# Reading a minibinder's interface with a Rieske domain

The starting design is a helical minibinder of 67 residues, set against strands and loops of a Rieske (2Fe-2S) iron-sulfur domain protein from Haliscomenobacter.

Target sequence: MRQRYYFSTLDEIVEGQFTIRELGNRSVGATLLHGKPIVVLNFCPHAGAPICSGKITPKQILEASHELTLDPEHPVLRCPWHGWEFSLENGRTVFESRLRLAYLEFEINESSIFVWV

Starting design: SREELRERIMALAMRLLHKDPKMTLDEALEILRHAFRHDPVFQAMSEKEFRRIVRGQVEYFEAEQRQ

This is the structural model for those sequences.
């Protein structure tokens, strides 16, 4: 059975980086994506890195011509250990794989965020 | 910044290797050199440092595939 934990106040959450809390025996991160909260398990599915300590950056777009551009509309979370990148919109890797970020259910009551773990 | 560029090179190299696991170091270097050619921080980076970063990712990827 999942349990509900107080995570933080809403104003502690900022876009562009994760706020990290320990909820029970799990590490959990929250940030804003296009102004709306998202909550993920702080565990990289590749090798177990604390993924929420990684950087949120624009997606690197490499064209067939090998021209490189940045796409700020589609931010990625870059794993701090080995350069794996995950879309913040859907949690999937930027290359093909089965690995996904684990999104967690949450509630906002007044100015507080609560997470179901 | 130089650290941020290093991380971007590492991430793009990892993407290339997962898409084409048989890609050689020289192929990866050619693609990445072209991809970052207009970045002023990359333009100031020595060839030796650039090769070290990419070689490190190739070696890591190959070791991971053996596990």

The binder's helix 1 runs from the target's Lys55 and Arg78, past Gln60, to Trp84 and Phe95. Helix 2 and the following loop meet target His66, Glu67 and Leu68, while helix 4 reaches target His46 and His82. Every structure and outcome here is a computer prediction, with nothing measured in a lab. Each mutant is made from the best design so far and compared with it.

## The start of helix 1

What does R2E do near the binder's amino terminus?

Result: The mutant ranks higher, and Glu2 is carried forward. Neither arginine nor glutamate keeps a steady contact with the target, so contacts do not explain the gain. A negative charge may suit the partially positive start of the helix.

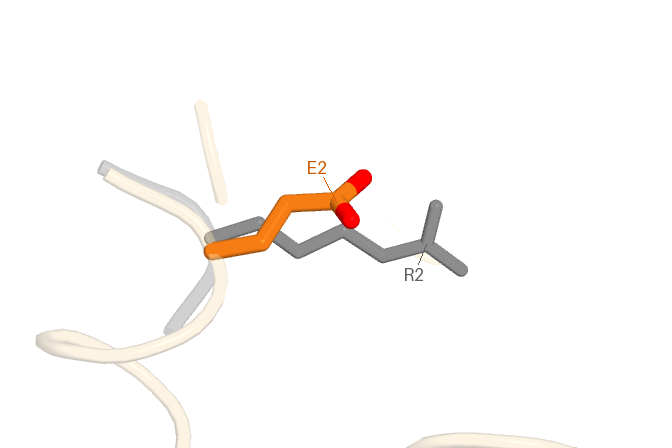
The R2E site has no target residue near enough to draw; close-ups show old side chains in gray, new ones in orange and target residues in blue. Here and below, any dashes link polar atoms that lie close in one sampled model; the description keeps to bonds found in a majority of the models.

## Helices 1 and 2

How does the design fare with M14L in helix 1 and F36Y in helix 2?

Result: It ranks lower. Leu14 rests against target Trp84 and Phe95, which Met14 only grazes. Tyr36 stays on target Leu68 and adds a hydrogen bond to Gln60. Other polar contacts appear, but binder Leu12 loses target Leu62 and Leu68, and binder His18 loses target Trp84. The lost packing may outweigh the gains.

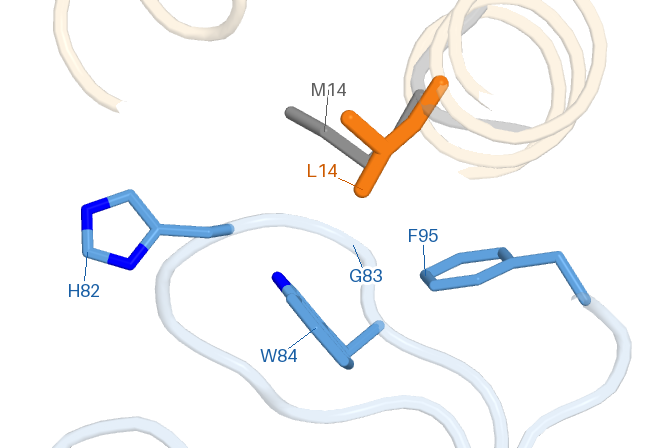
M14L is shown with target His82, Gly83, Trp84 and Phe95.

What follows from E4D in helix 1 together with H34K in helix 2?

Result: The ranking is about level, and neither replacement is kept. Asp4 retains the salt bridge to target Arg78 and adds one to Lys55. Lys34 still leans on target His66, trading histidine's hydrogen bond with Glu67 for one to the Ser65 backbone.

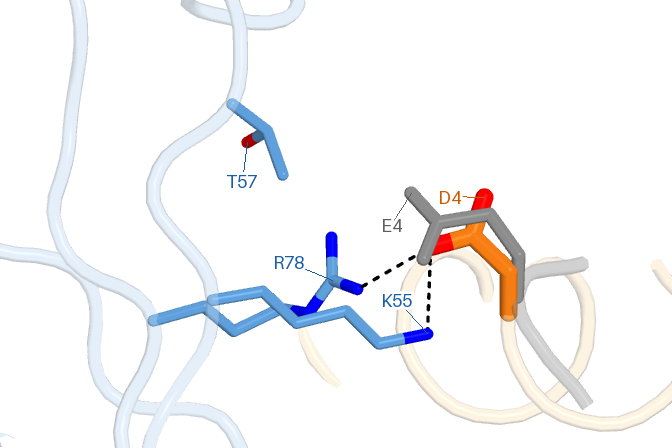
E4D appears beside target Lys55, Thr57 and Arg78.

What happens when I31R puts a charge into helix 2?

Result: This mutant ranks far lower. Ile31 sits against target His66, whereas Arg31 only brushes His66 and Leu62. Binder Leu12 also loses target Leu62. A compact hydrophobic side chain probably fits here better than a long, charged one.

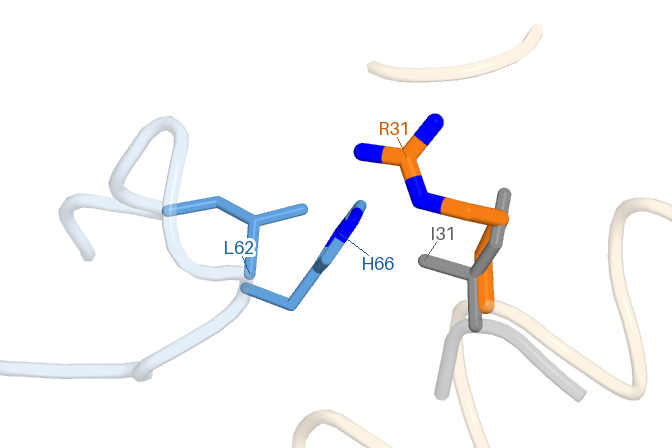
I31R is drawn with target Leu62 and His66.

How does helix 1 respond to the larger side chain of A11L?

Result: The design ranks far lower. Ala11 nestles against target Arg78, Gly83 and Glu85, and with leucine the binder cannot be placed reliably. The helix likely lies too close to the target here to admit more bulk.

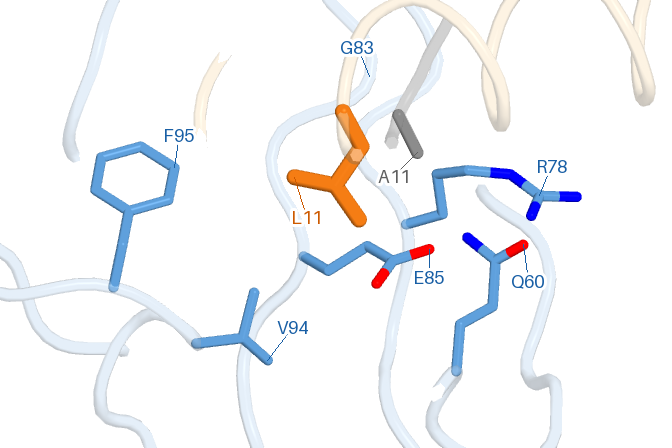
A11L is shown among target Gln60, Arg78, Gly83, Glu85, Val94 and Phe95.

What if E4K reverses a charge while F36E introduces another?

Result: The pair ranks far lower. Glu4 ordinarily bridges to target Arg78 and Phe36 covers target Leu68, but the mutant has no dependable placement. Lysine could repel the arginine, and glutamate is a poor partner for leucine. Either or both may be responsible.

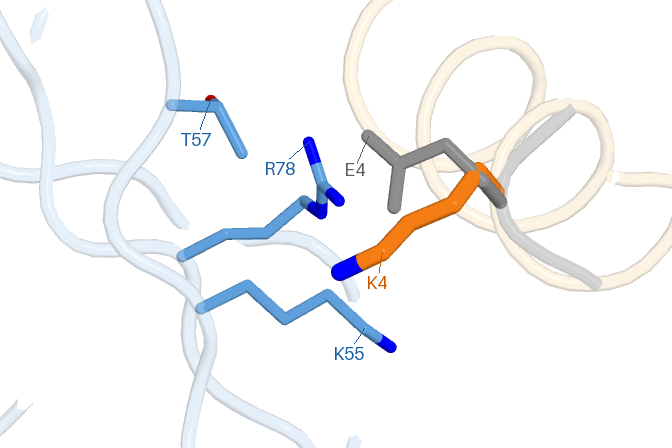
E4K, laid onto the earlier design's pose, is shown with target Lys55, Thr57 and Arg78.

## The target's aromatic rings

Where do H18D in helix 1 and Y60N in helix 4 leave the design?

Result: It ranks about the same, and the pair is set aside. Asp18 loses target Trp84 but keeps Phe95 and reaches Glu96, hydrogen-bonding to its backbone. Asn60 still touches target His82, without tyrosine's hydrogen bond to it or contact with His46. Binder Glu64 gains a hydrogen bond to target His82, so gains may offset losses.

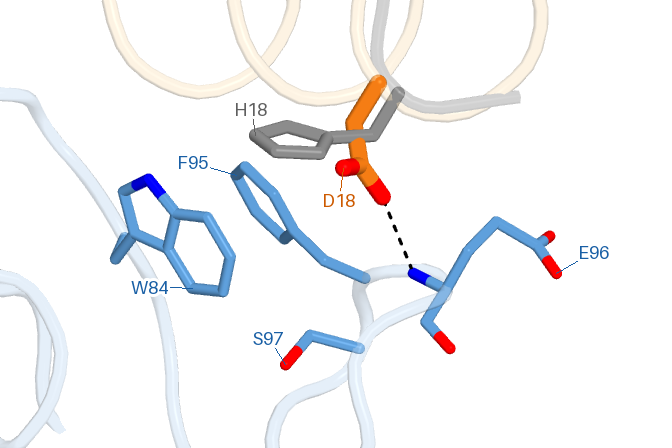
H18D appears with target Trp84, Phe95, Glu96 and Ser97.

## Around target Gln60 and Leu68

What comes of combining R8A in helix 1 with I31R?

Result: The combination ranks far lower. Arg8 normally lies along target Gln60 and hydrogen-bonds to it, while Ile31 meets target His66. No trustworthy arrangement emerges for the mutant. Since I31R alone causes a large drop, the effect of R8A remains unknown.

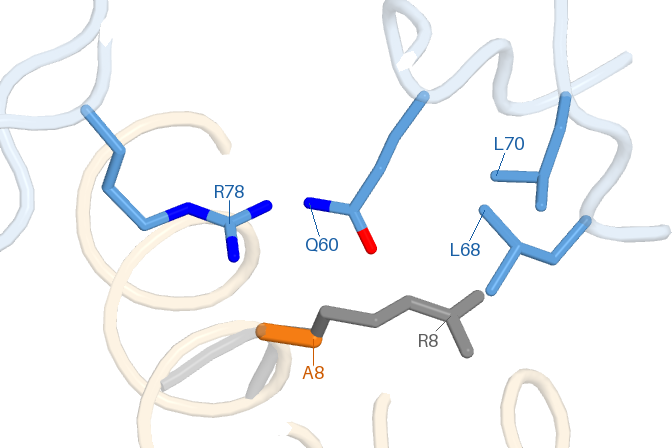
R8A is drawn with target Gln60, Leu68, Leu70 and Arg78.

How do F36S and R37T, two small polar replacements where helix 2 ends, compare?

Result: They rank far lower. They remove the ring that covers target Leu68 and the charge that pairs with target Glu67, and the binder's position becomes uncertain. Either loss could loosen this edge of the interface.

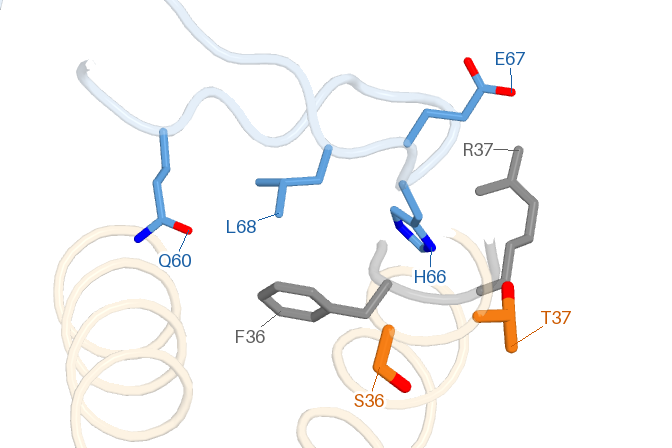
F36S and R37T are shown with target Gln60, His66, Glu67 and Leu68.

What does R8Y do alongside A35M in helix 2?

Result: The mutant ranks far lower. Its placement is too uncertain to read new contacts. Tyrosine may fail to reproduce Arg8's hydrogen bonding with target Gln60, and methionine may crowd target Leu68, which Ala35 already touches.

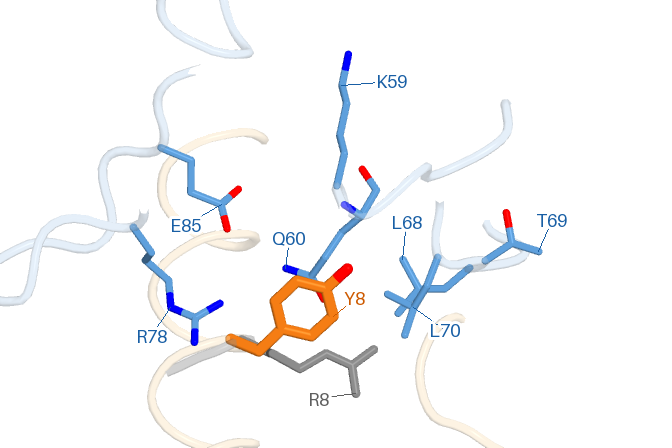
R8Y, laid onto the earlier design's pose, appears with target residues including Gln60, Leu68, Leu70 and Arg78.

What if L12M exchanges one hydrophobic side chain for another in helix 1?

Result: It ranks lower. Leu12 touches target Leu62 and Leu68, while Met12 touches target Gln60 and Leu62. Binder Ala35 loses target Leu68 too, suggesting that leucine's shape helps both helices settle around that residue.

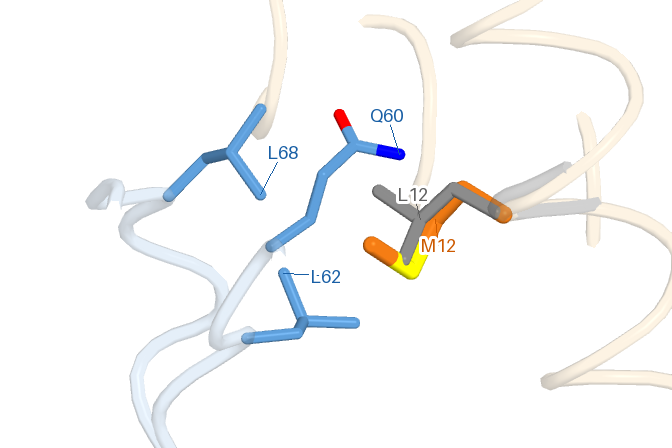
L12M is shown with target Gln60, Leu62 and Leu68.

## Between target Leu62 and Phe95

How does R15Y in helix 1 fare with F36W?

Result: The ranking hardly moves, so neither is kept. Arg15 hydrogen-bonds to the target's Gln60 backbone and forms a salt bridge with Glu85. Tyr15 gives up both, staying against target Phe95 and adding Val94. Trp36 maintains contact with target Leu68, but binder Leu12 loses target Leu62.

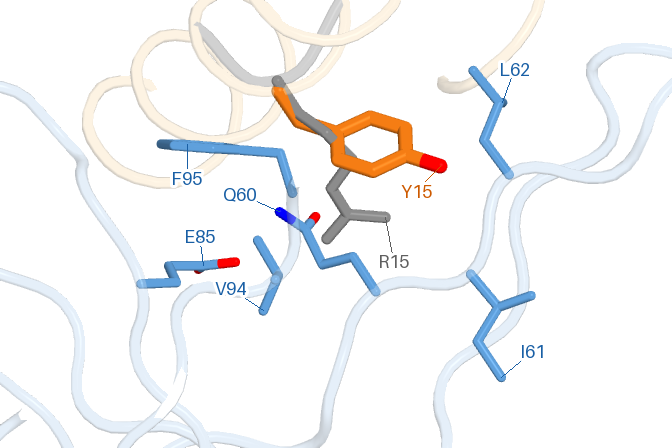
R15Y is drawn with target Gln60, Ile61, Leu62, Glu85, Val94 and Phe95.

How does R15Y fare with H34K?

Result: This mutant ranks far higher and becomes the best design so far, carrying both replacements along with Glu2. Tyr15 exchanges arginine's contacts for packing against target Val94. Lys34 stays on target His66 without the hydrogen bond to Glu67, and binder Met14 now rests on target Trp84. Closer nonpolar packing may explain the gain. Neither replacement earns sole credit, since each leaves the ranking level with a different partner.

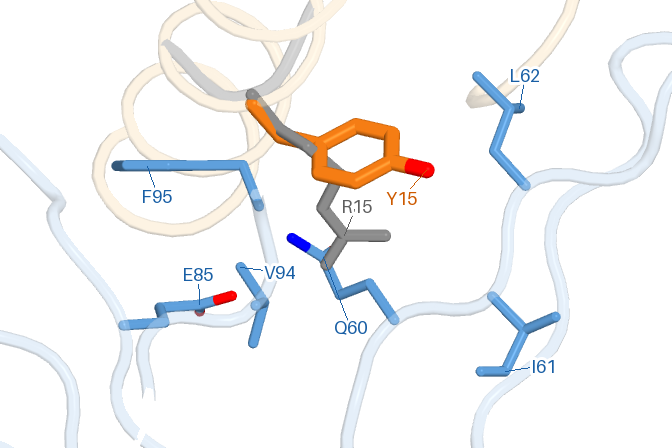
R15Y appears among target Gln60, Ile61, Leu62, Glu85, Val94 and Phe95.

What happens with E2R and Y15Q together?

Result: The design ranks far lower. Position 2 still has no lasting target contact, and Gln15, like Tyr15, touches target Val94. Elsewhere, binder Glu4, Arg8 and Met14 lose target Arg78, Leu70 and Trp84, respectively. Removing the ring may unsettle helix 1, but E2R also undoes an earlier gain.

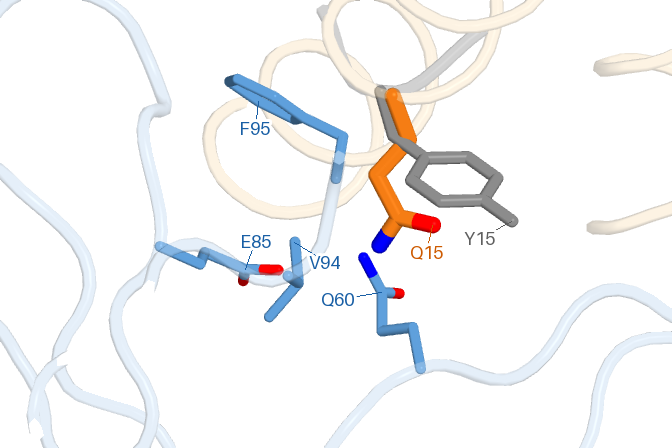
Y15Q is shown with target Gln60, Glu85, Val94 and Phe95.

What is the effect of adding an aromatic ring through L12F?

Result: The mutant ranks far lower. Leu12 touches target Leu68 in the best design so far, and Phe12 reaches Gln60 and Leu62 as well. However, binder Arg8, Leu16 and Ile31 lose target Leu70, Leu62 and His66, respectively. The ring seems to gain its contacts at its neighbours' expense.

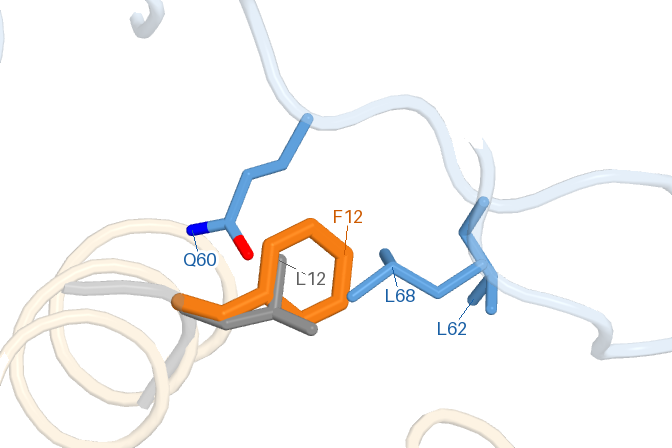
L12F is drawn beside target Gln60, Leu62 and Leu68.

How does the branched, nonpolar side chain of H18I compare?

Result: It ranks far lower. Ile18 meets target Trp84 and Phe95 as His18 does, yet binder Ala11, Met14 and Tyr15 lose target Arg78, Trp84 and Val94, respectively, with Met14 moving to target Phe95. Branching close to the backbone may shift how helix 1 sits.

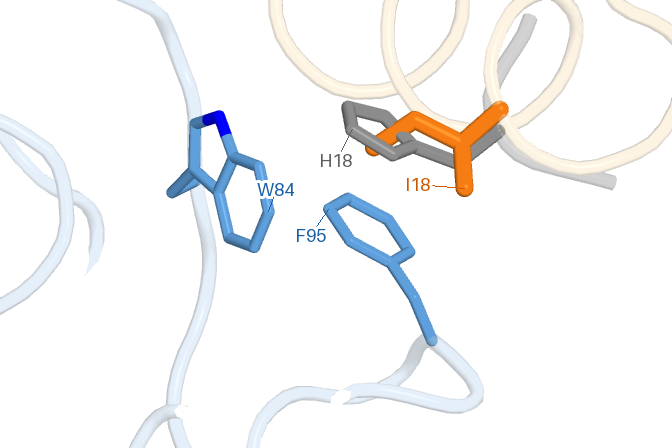
H18I appears with target Trp84 and Phe95.

## The whole interface

The best design overall carries R2E, R15Y and H34K. It ranks far higher than the start, and its interface is predicted with confidence.

Final design: SEEELRERIMALAMYLLHKDPKMTLDEALEILRKAFRHDPVFQAMSEKEFRRIVRGQVEYFEAEQRQ

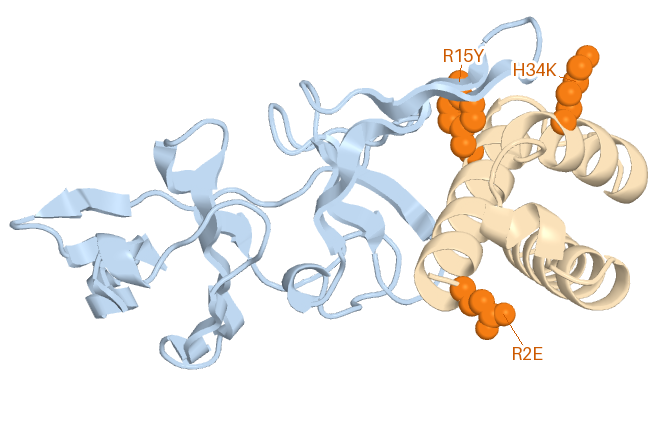
The final complex shows the target in pale blue and the binder in pale orange, with side chains that differ from the start as orange spheres.

The predictions favor a closely fitted helix 1, with small Ala11 against target Gly83, Leu12 against target Leu68, and Met14 and His18 at target Trp84. They favor aromatic Tyr15 on target Val94 in combination with Lys34 on target His66, and glutamate at position 2, away from the interface. On helix 2, nonpolar Ile31, Ala35 and Phe36 cover target His66 and Leu68.

Polar contacts surround this packing, though no mutant isolates their value. Binder Glu4 and Glu7 face the target's basic Lys55 and Arg78 patch, Arg8 hydrogen-bonds to target Gln60, and Arg37 pairs with target Glu67. Binder Gln57, Tyr60 and Glu64 engage the target's His82 and His46.

The predictions argue against added bulk at binder position 11, methionine or phenylalanine at 12, isoleucine at 18 and arginine at 31. Glutamate or serine at 36 is also suspect, though each appears only in a pair. Judge a replacement by its neighbours' contacts as well as its own, since a side chain can touch more of this target while the design ranks lower.